# An antibody Fv at the strands and loops of signal peptidase I

Our target was signal peptidase I from Mesomycoplasma, possibly just one domain of it: MFPTLQHGQKIFINRVKSPKRNDIVAFNYKEIVLIKRILGLPGDKIIVKDNEIYINDKKVATFIKSATFLFDGIVPENKFFAVGDNLENSSDSRDFGFFDLDDVIGIL

Our starting binder was this antibody Fv: VH: QVQLVESGGGVVRPGRSLRLSCAASGFTFSDYNMNWVRQAPGKGLEWVAYIKSDGSEKYYRDSVKGRFTISRDDSKNTLYLQMNSLRTEDTAVYYCARNNSRVYRDGENPNIFAVWGLGTTVTVSS VL: DIVMTQSPLSLSVTPGEPASISCRSSQSYLENNGPNLIDWYLQKPGHSPQLLIYLILIRASGVPDRFSGSGSGTEYTLKISRVEAEDVGVYYCMQSTEYPLTFGQGTKLEIK

Computed backbone of the complex, before any changes:
Amino acid sequence: MFPTLQHGQKIFINRVKSPKRNDIVAFNYKEIVLIKRILGLPGDKIIVKDNEIYINDKKVATFIKSATFLFDGIVPENKFFAVGDNLENSSDSRDFGFFDLDDVIGIL
Amino acid sequence: QVQLVESGGGVVRPGRSLRLSCAASGFTFSDYNMNWVRQAPGKGLEWVAYIKSDGSEKYYRDSVKGRFTISRDDSKNTLYLQMNSLRTEDTAVYYCARNNSRVYRDGENPNIFAVWGLGTTVTVSS
Amino acid sequence: DIVMTQSPLSLSVTPGEPASISCRSSQSYLENNGPNLIDWYLQKPGHSPQLLIYLILIRASGVPDRFSGSGSGTEYTLKISRVEAEDVGVYYCMQSTEYPLTFGQGTKLEIK
């Protein structure tokens, strides 16, 4: 569990969208547009190991991809963790880490 | 400027062949999946054929499968449609269309026709 | 094959008034396949088609913000908040979820 610095900063909620867990979103990434499903939102605990994905200690997916993925973290503020629905043929948060909520173009 | 220009249309009798060309300019042709779309006189749009940027995948509508062949020559920045055994129902304006290269879903580039050619007319009549 | 059904097939609109065109797919989304990838094209009289909206809701470059797209499942909508004379033409929806790629029948928009 990460220590959280509680500060009284005012936050402008200037997001165009308010995505929810399991939404499919289109978002900008390095000059391209990706379509992925959100598995983790700010504060969610993400574990990827042994070809399994856990969100808040609940297994949500298993995949067969030969590459070894290892991920353990809590989704930071203004970030999200997302994967392709074809887990075997997707480059996503398992490869790139967290994406920025500010880059979301639309909830499909 | 990004441009697609079709040529090779004409008037032919049923059973004959035509080869359509689509000359591309203003972009890196080899990066893009390409499609042919046709429009019969007074009718709507109809997808005809697809070719992947590296040429490794091709798809056709059922009514042209076995008669039409899509191909590309990246050294000439040109898309082709070889149309054999033409039928009267193949009469249409034929457009080439460039996919959007920047959208990905599960490693695949969806067919979003961001750029269209000017069209070339094929008339098949007795 | 996925059949795309547009309604209305013809639309006559007073300038400045809104317009709405619907597109229904013969296949609904199930949890395993995700959303249909629906695009909208406009073919102005005497011109090639042009991309208007892609991925259900994203405007193509240069498209005015009076155009918007929405939908899910089997029902998709293109809206024009204030029709202008330059908007005349035939509107087509297209699904790009699976081959063969299929267009709706087209909706002709005219000015009253």

The site combined largely hydrophobic target strands, around I24, I32 to R37 and I105 to I107, with loop residues including G84 to N86, N89 and L108. CDR-H3 paired its backbone with target V33 and I35, while CDR-L1 and CDR-L2 rested on nearby nonpolar side chains.

All structures and binding outcomes here were computed, with no experiment behind them. Numbering runs sequentially along each chain, following no antibody scheme. Each trial was built on and compared with the best design so far, the template.

## The CDR-H3 strand and its light-chain neighbours

Trial 1 combined heavy-chain R102L and V103F. The arginine had shared a backbone hydrogen bond with target V33, and the valine had rested against target V33 and I35. The pair was predicted to bind far worse. No reliable pose emerged, leaving the cause unclear.

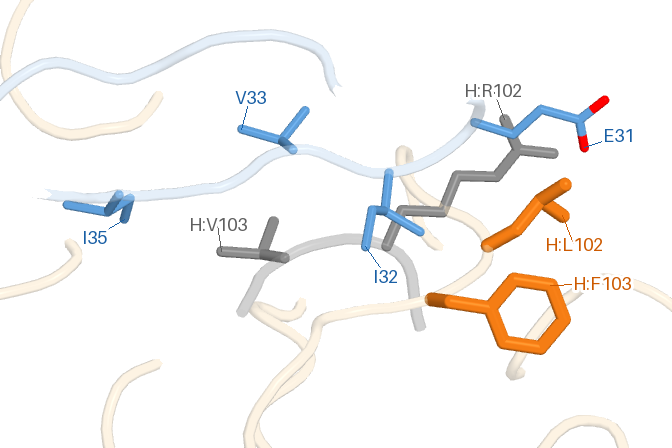
Heavy-chain R102L and V103F near target E31, I32, V33 and I35, with old side chains gray, new ones orange and target residues blue. The close-ups each come from a single predicted structure, whose polar contacts are dashed; the description keeps to bonds found in a majority of the models.

Trial 2 made light-chain G34P and L37K, where the old residues had grazed target D85 and I35, respectively. The result was a large predicted loss, and the binder could not be placed with confidence. Proline may have strained the loop, or lysine may have suited the nonpolar surroundings poorly.

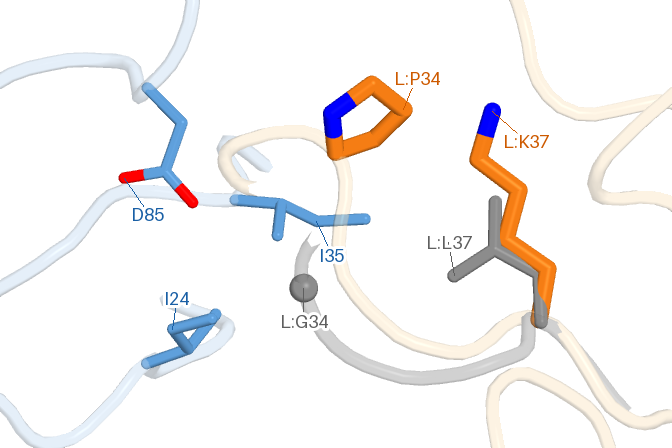
Light-chain G34P and L37K, laid onto the template's pose, near target I24, I35 and D85.

Trial 3 brought in light-chain L55I and L57F. The first leucine had touched target I35, the second target L108. This variant was predicted to bind better and became the template. The isoleucine reached both of those residues, while the phenylalanine spread across target A26 and I105 through L108. Fuller coverage of this hydrophobic patch probably helped, though neither edit was tested alone.

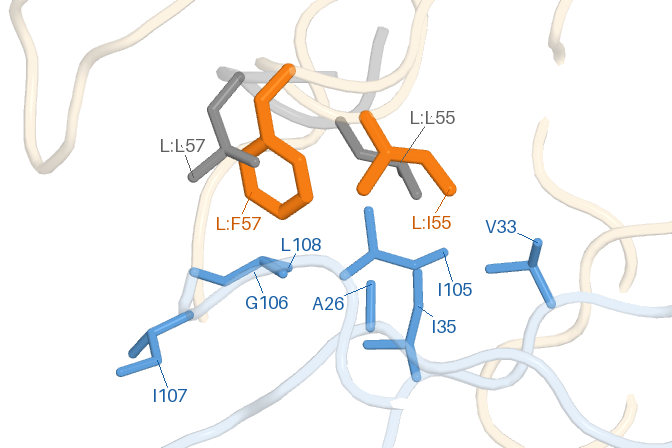
Light-chain L55I and L57F with target A26, I35 and I105 through L108.

Trial 4 paired heavy-chain R102Y with light-chain I58W. The arginine's backbone had bonded to target V33, and the isoleucine had leaned on target I105. Together the edits were predicted to be strongly deleterious. Without a trustworthy pose, crowding by the rings was only a guess.

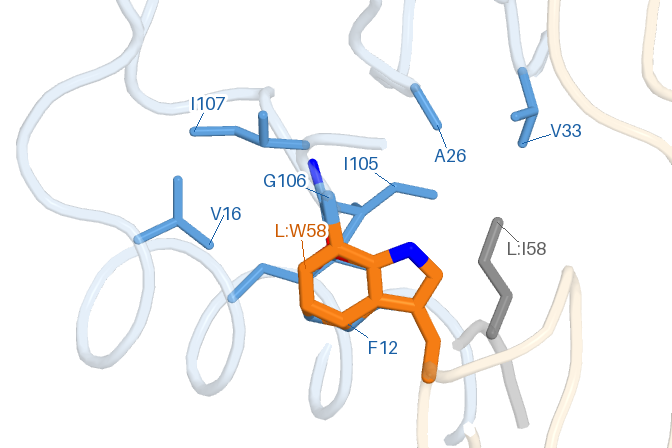
Light-chain I58W among target F12, V16, A26, V33 and I105 through I107.

## Along CDR-H3

Trial 5 made heavy-chain V103N alone, replacing a valine that only brushed target V33 and I35 in this template. A large predicted loss followed. The asparagine found no lasting contact, the binder shifted, and heavy-chain R102 and Y104 lost their backbone bonds to the target strand. Valine favors an extended backbone, so it may have supported the pairing despite touching so little.

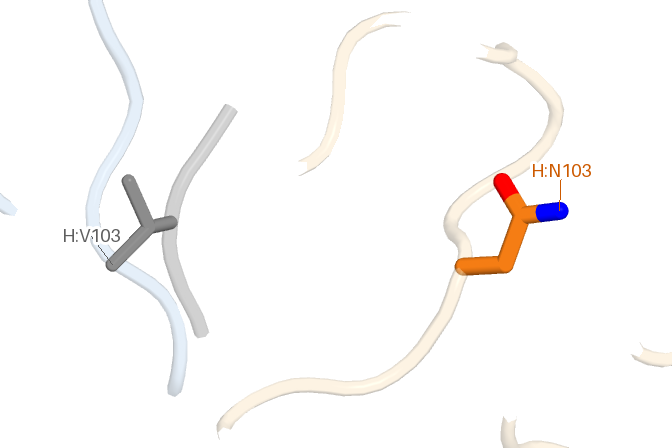
Heavy-chain V103N, with the template laid onto the variant's pose.

Trial 6 tried heavy-chain D106T. The aspartate had nestled against target G84 and N86, hydrogen-bonded to the backbone of target D85 and N86, and reached target N89 through its own backbone. The variant was predicted to bind far worse and gave no dependable pose. Threonine probably could not replace a carboxylate, which readily accepts hydrogen bonds from a loop's backbone amides.

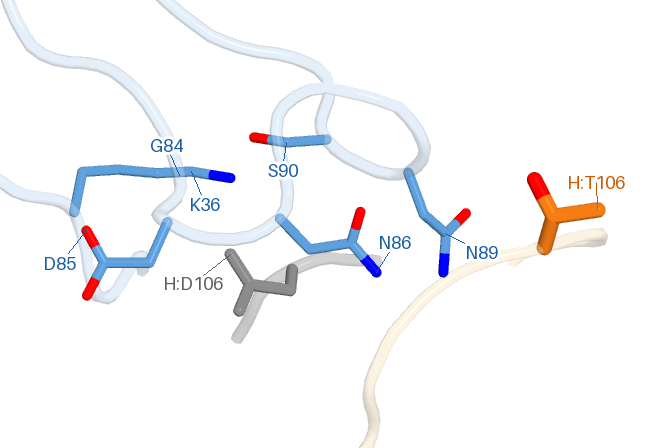
Heavy-chain D106T, laid onto the template's pose, near target K36, G84, D85, N86 and N89.

Trial 7 joined heavy-chain Y32N and Y104K. The first tyrosine had made no consistent target contact; the second had touched target I32 and paired its backbone with target V33 and I35. This was a predicted gain, and both edits entered the template. The lysine kept the pairing and lay against target L34, while light-chain I56 picked up target L108. The asparagine made no stable contact. Lysine's long hydrocarbon stem may have suited the strand, but the credit could not be divided.

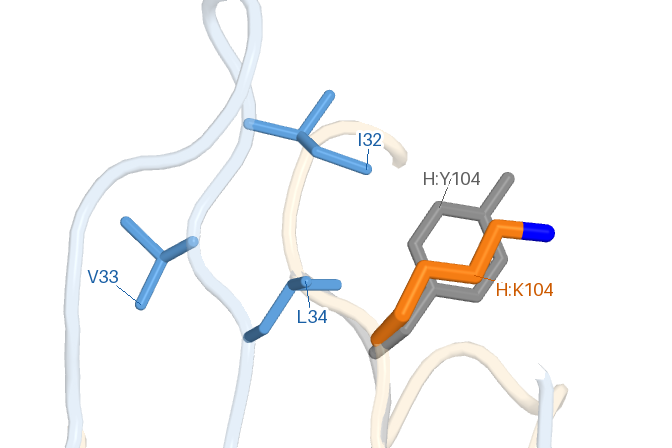
Heavy-chain Y104K beside target I32, V33 and L34.

Trial 8 coupled heavy-chain R102P, at the backbone bond to target V33, with light-chain G34A, where glycine had skimmed target I24. The combination was predicted to be highly deleterious. That bond survived, and contacts appeared, including heavy-chain R105 with target K36. However, heavy-chain D106 lost its bond to target D85, heavy-chain K104 left target L34, and light-chain P35 left target I24. Either edit might have reshaped the loops unfavorably.

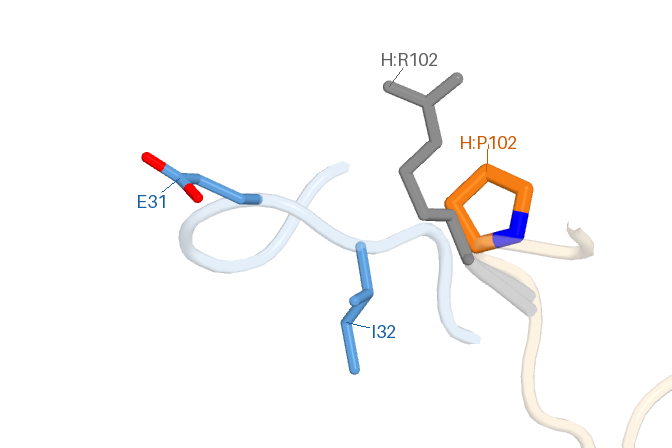
Heavy-chain R102P next to target E31 and I32.

Trial 9 made heavy-chain K104G, at the lysine lying against target L34. It was predicted to bind worse. Glycine preserved the strand pairing, but the side-chain contact vanished, as did a backbone bond between heavy-chain G107 and target N89. A side chain here probably both supplied packing and steadied the loop.

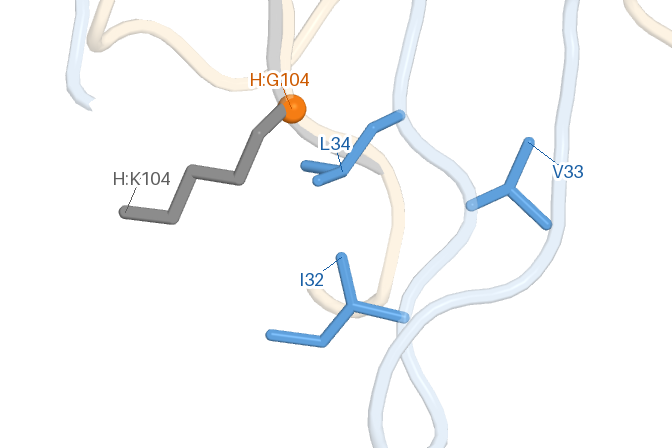
Heavy-chain K104G beside target I32, V33 and L34.

Trial 10 made heavy-chain D106I, at the aspartate bonded to target D85, N86 and N89. The predicted loss was large. Isoleucine retained only packing against target N86, and heavy-chain G107 let go of target N89, although light-chain L37 gained contact with target I35. Like threonine, it suggested that this loop needed aspartate's hydrogen bonding.

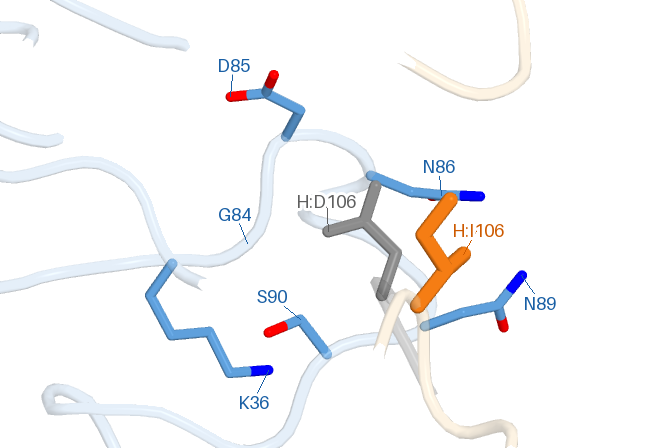
Heavy-chain D106I with target K36, G84, D85, N86 and N89.

## Around target I24, I35 and L108

Trial 11 introduced light-chain P35A, where proline had sat against target I24 and L108. The edit was predicted to be beneficial and joined the template. Alanine held both contacts, and the backbone of light-chain N32 gained a hydrogen bond to target R37. Removing proline's ring may have let CDR-L1 settle more comfortably.

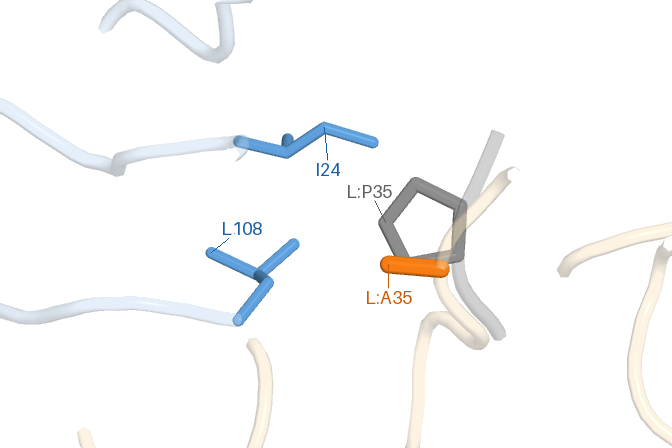
Light-chain P35A with target I24 and L108.

Trial 12 combined heavy-chain R105F and light-chain I58N, whose predecessors had contacted target I35 and I105, respectively. This design was predicted to bind far worse, and its placement was uncertain. A polar asparagine may have been a poor match for the hydrophobic patch, but this trial could not separate the edits.

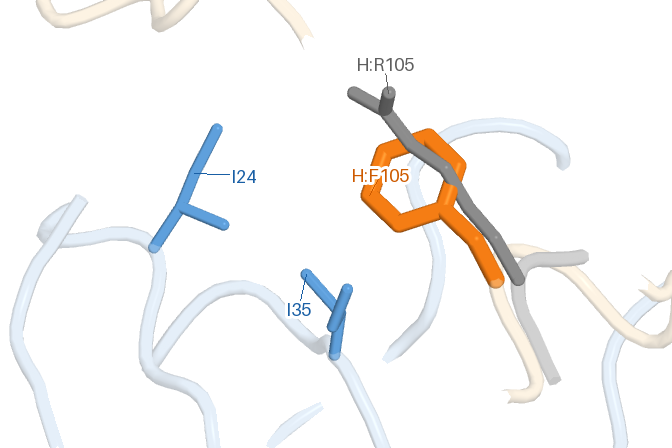
Heavy-chain R105F near target I24 and I35.

Trial 13 made light-chain A35I and I56V. Both old residues had touched target L108, and the alanine also target I24. The pair brought a large predicted loss. The new isoleucine kept alanine's partners, while the valine scarcely reached target L108. Excess bulk at the first position or too little reach at the second could have been responsible.

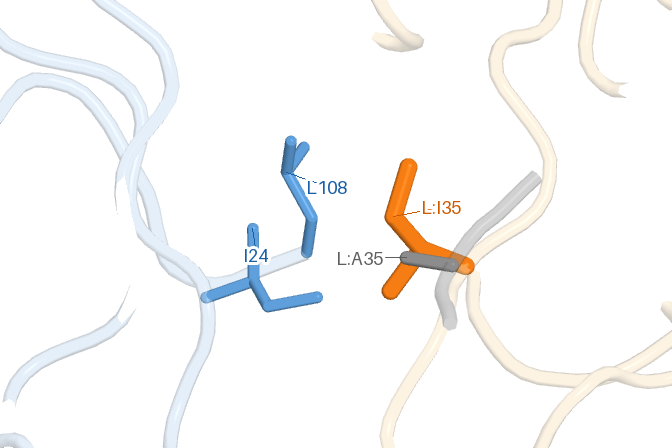
Light-chain A35I with target I24 and L108.

Trial 14 took heavy-chain R105F by itself, replacing the arginine resting on target I35. It was predicted to be deleterious. Phenylalanine kept that contact, but heavy-chain D106 slipped from target G84, and the bonds from heavy-chain G107 to target N89 and light-chain N32 to target R37 disappeared. The ring probably disturbed its neighbours. The loss was smaller than in trial 12, suggesting that light-chain I58N had added harm there.

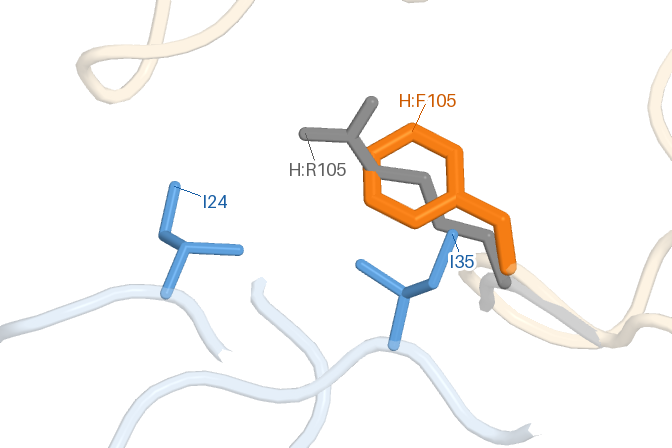
Heavy-chain R105F beside target I24 and I35.

## The whole interface

The best design came from trial 11 and carried heavy-chain Y32N and Y104K with light-chain P35A, L55I and L57F. It was predicted to bind far better than the start, with a confidently modelled interface.

Its sequence was: VH: QVQLVESGGGVVRPGRSLRLSCAASGFTFSDNNMNWVRQAPGKGLEWVAYIKSDGSEKYYRDSVKGRFTISRDDSKNTLYLQMNSLRTEDTAVYYCARNNSRVKRDGENPNIFAVWGLGTTVTVSS VL: DIVMTQSPLSLSVTPGEPASISCRSSQSYLENNGANLIDWYLQKPGHSPQLLIYIIFIRASGVPDRFSGSGSGTEYTLKISRVEAEDVGVYYCMQSTEYPLTFGQGTKLEIK

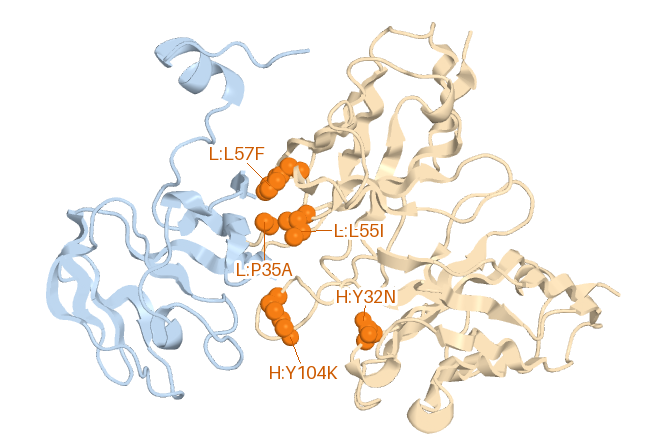
The final complex, with the target pale blue, the binder pale orange and side chains that differ from the start as orange spheres.

So what did this target want? The predictions favored a CDR-H3 backbone paired with target V33 and I35, supported by heavy-chain V103 and a side chain such as heavy-chain K104 reaching target L34. They favored the carboxylate of heavy-chain D106 at the target's G84 to N86 loop, and arginine over phenylalanine at heavy-chain 105. Keeping heavy-chain R102 looked prudent, though it was never edited alone.

From the light chain, they favored hydrophobic cover for target I105 through L108, supplied by light-chain I55, I56, F57 and I58, and a small alanine at light-chain 35. The clearest things to avoid were asparagine at heavy-chain 103, glycine at heavy-chain 104, and threonine or isoleucine at heavy-chain 106.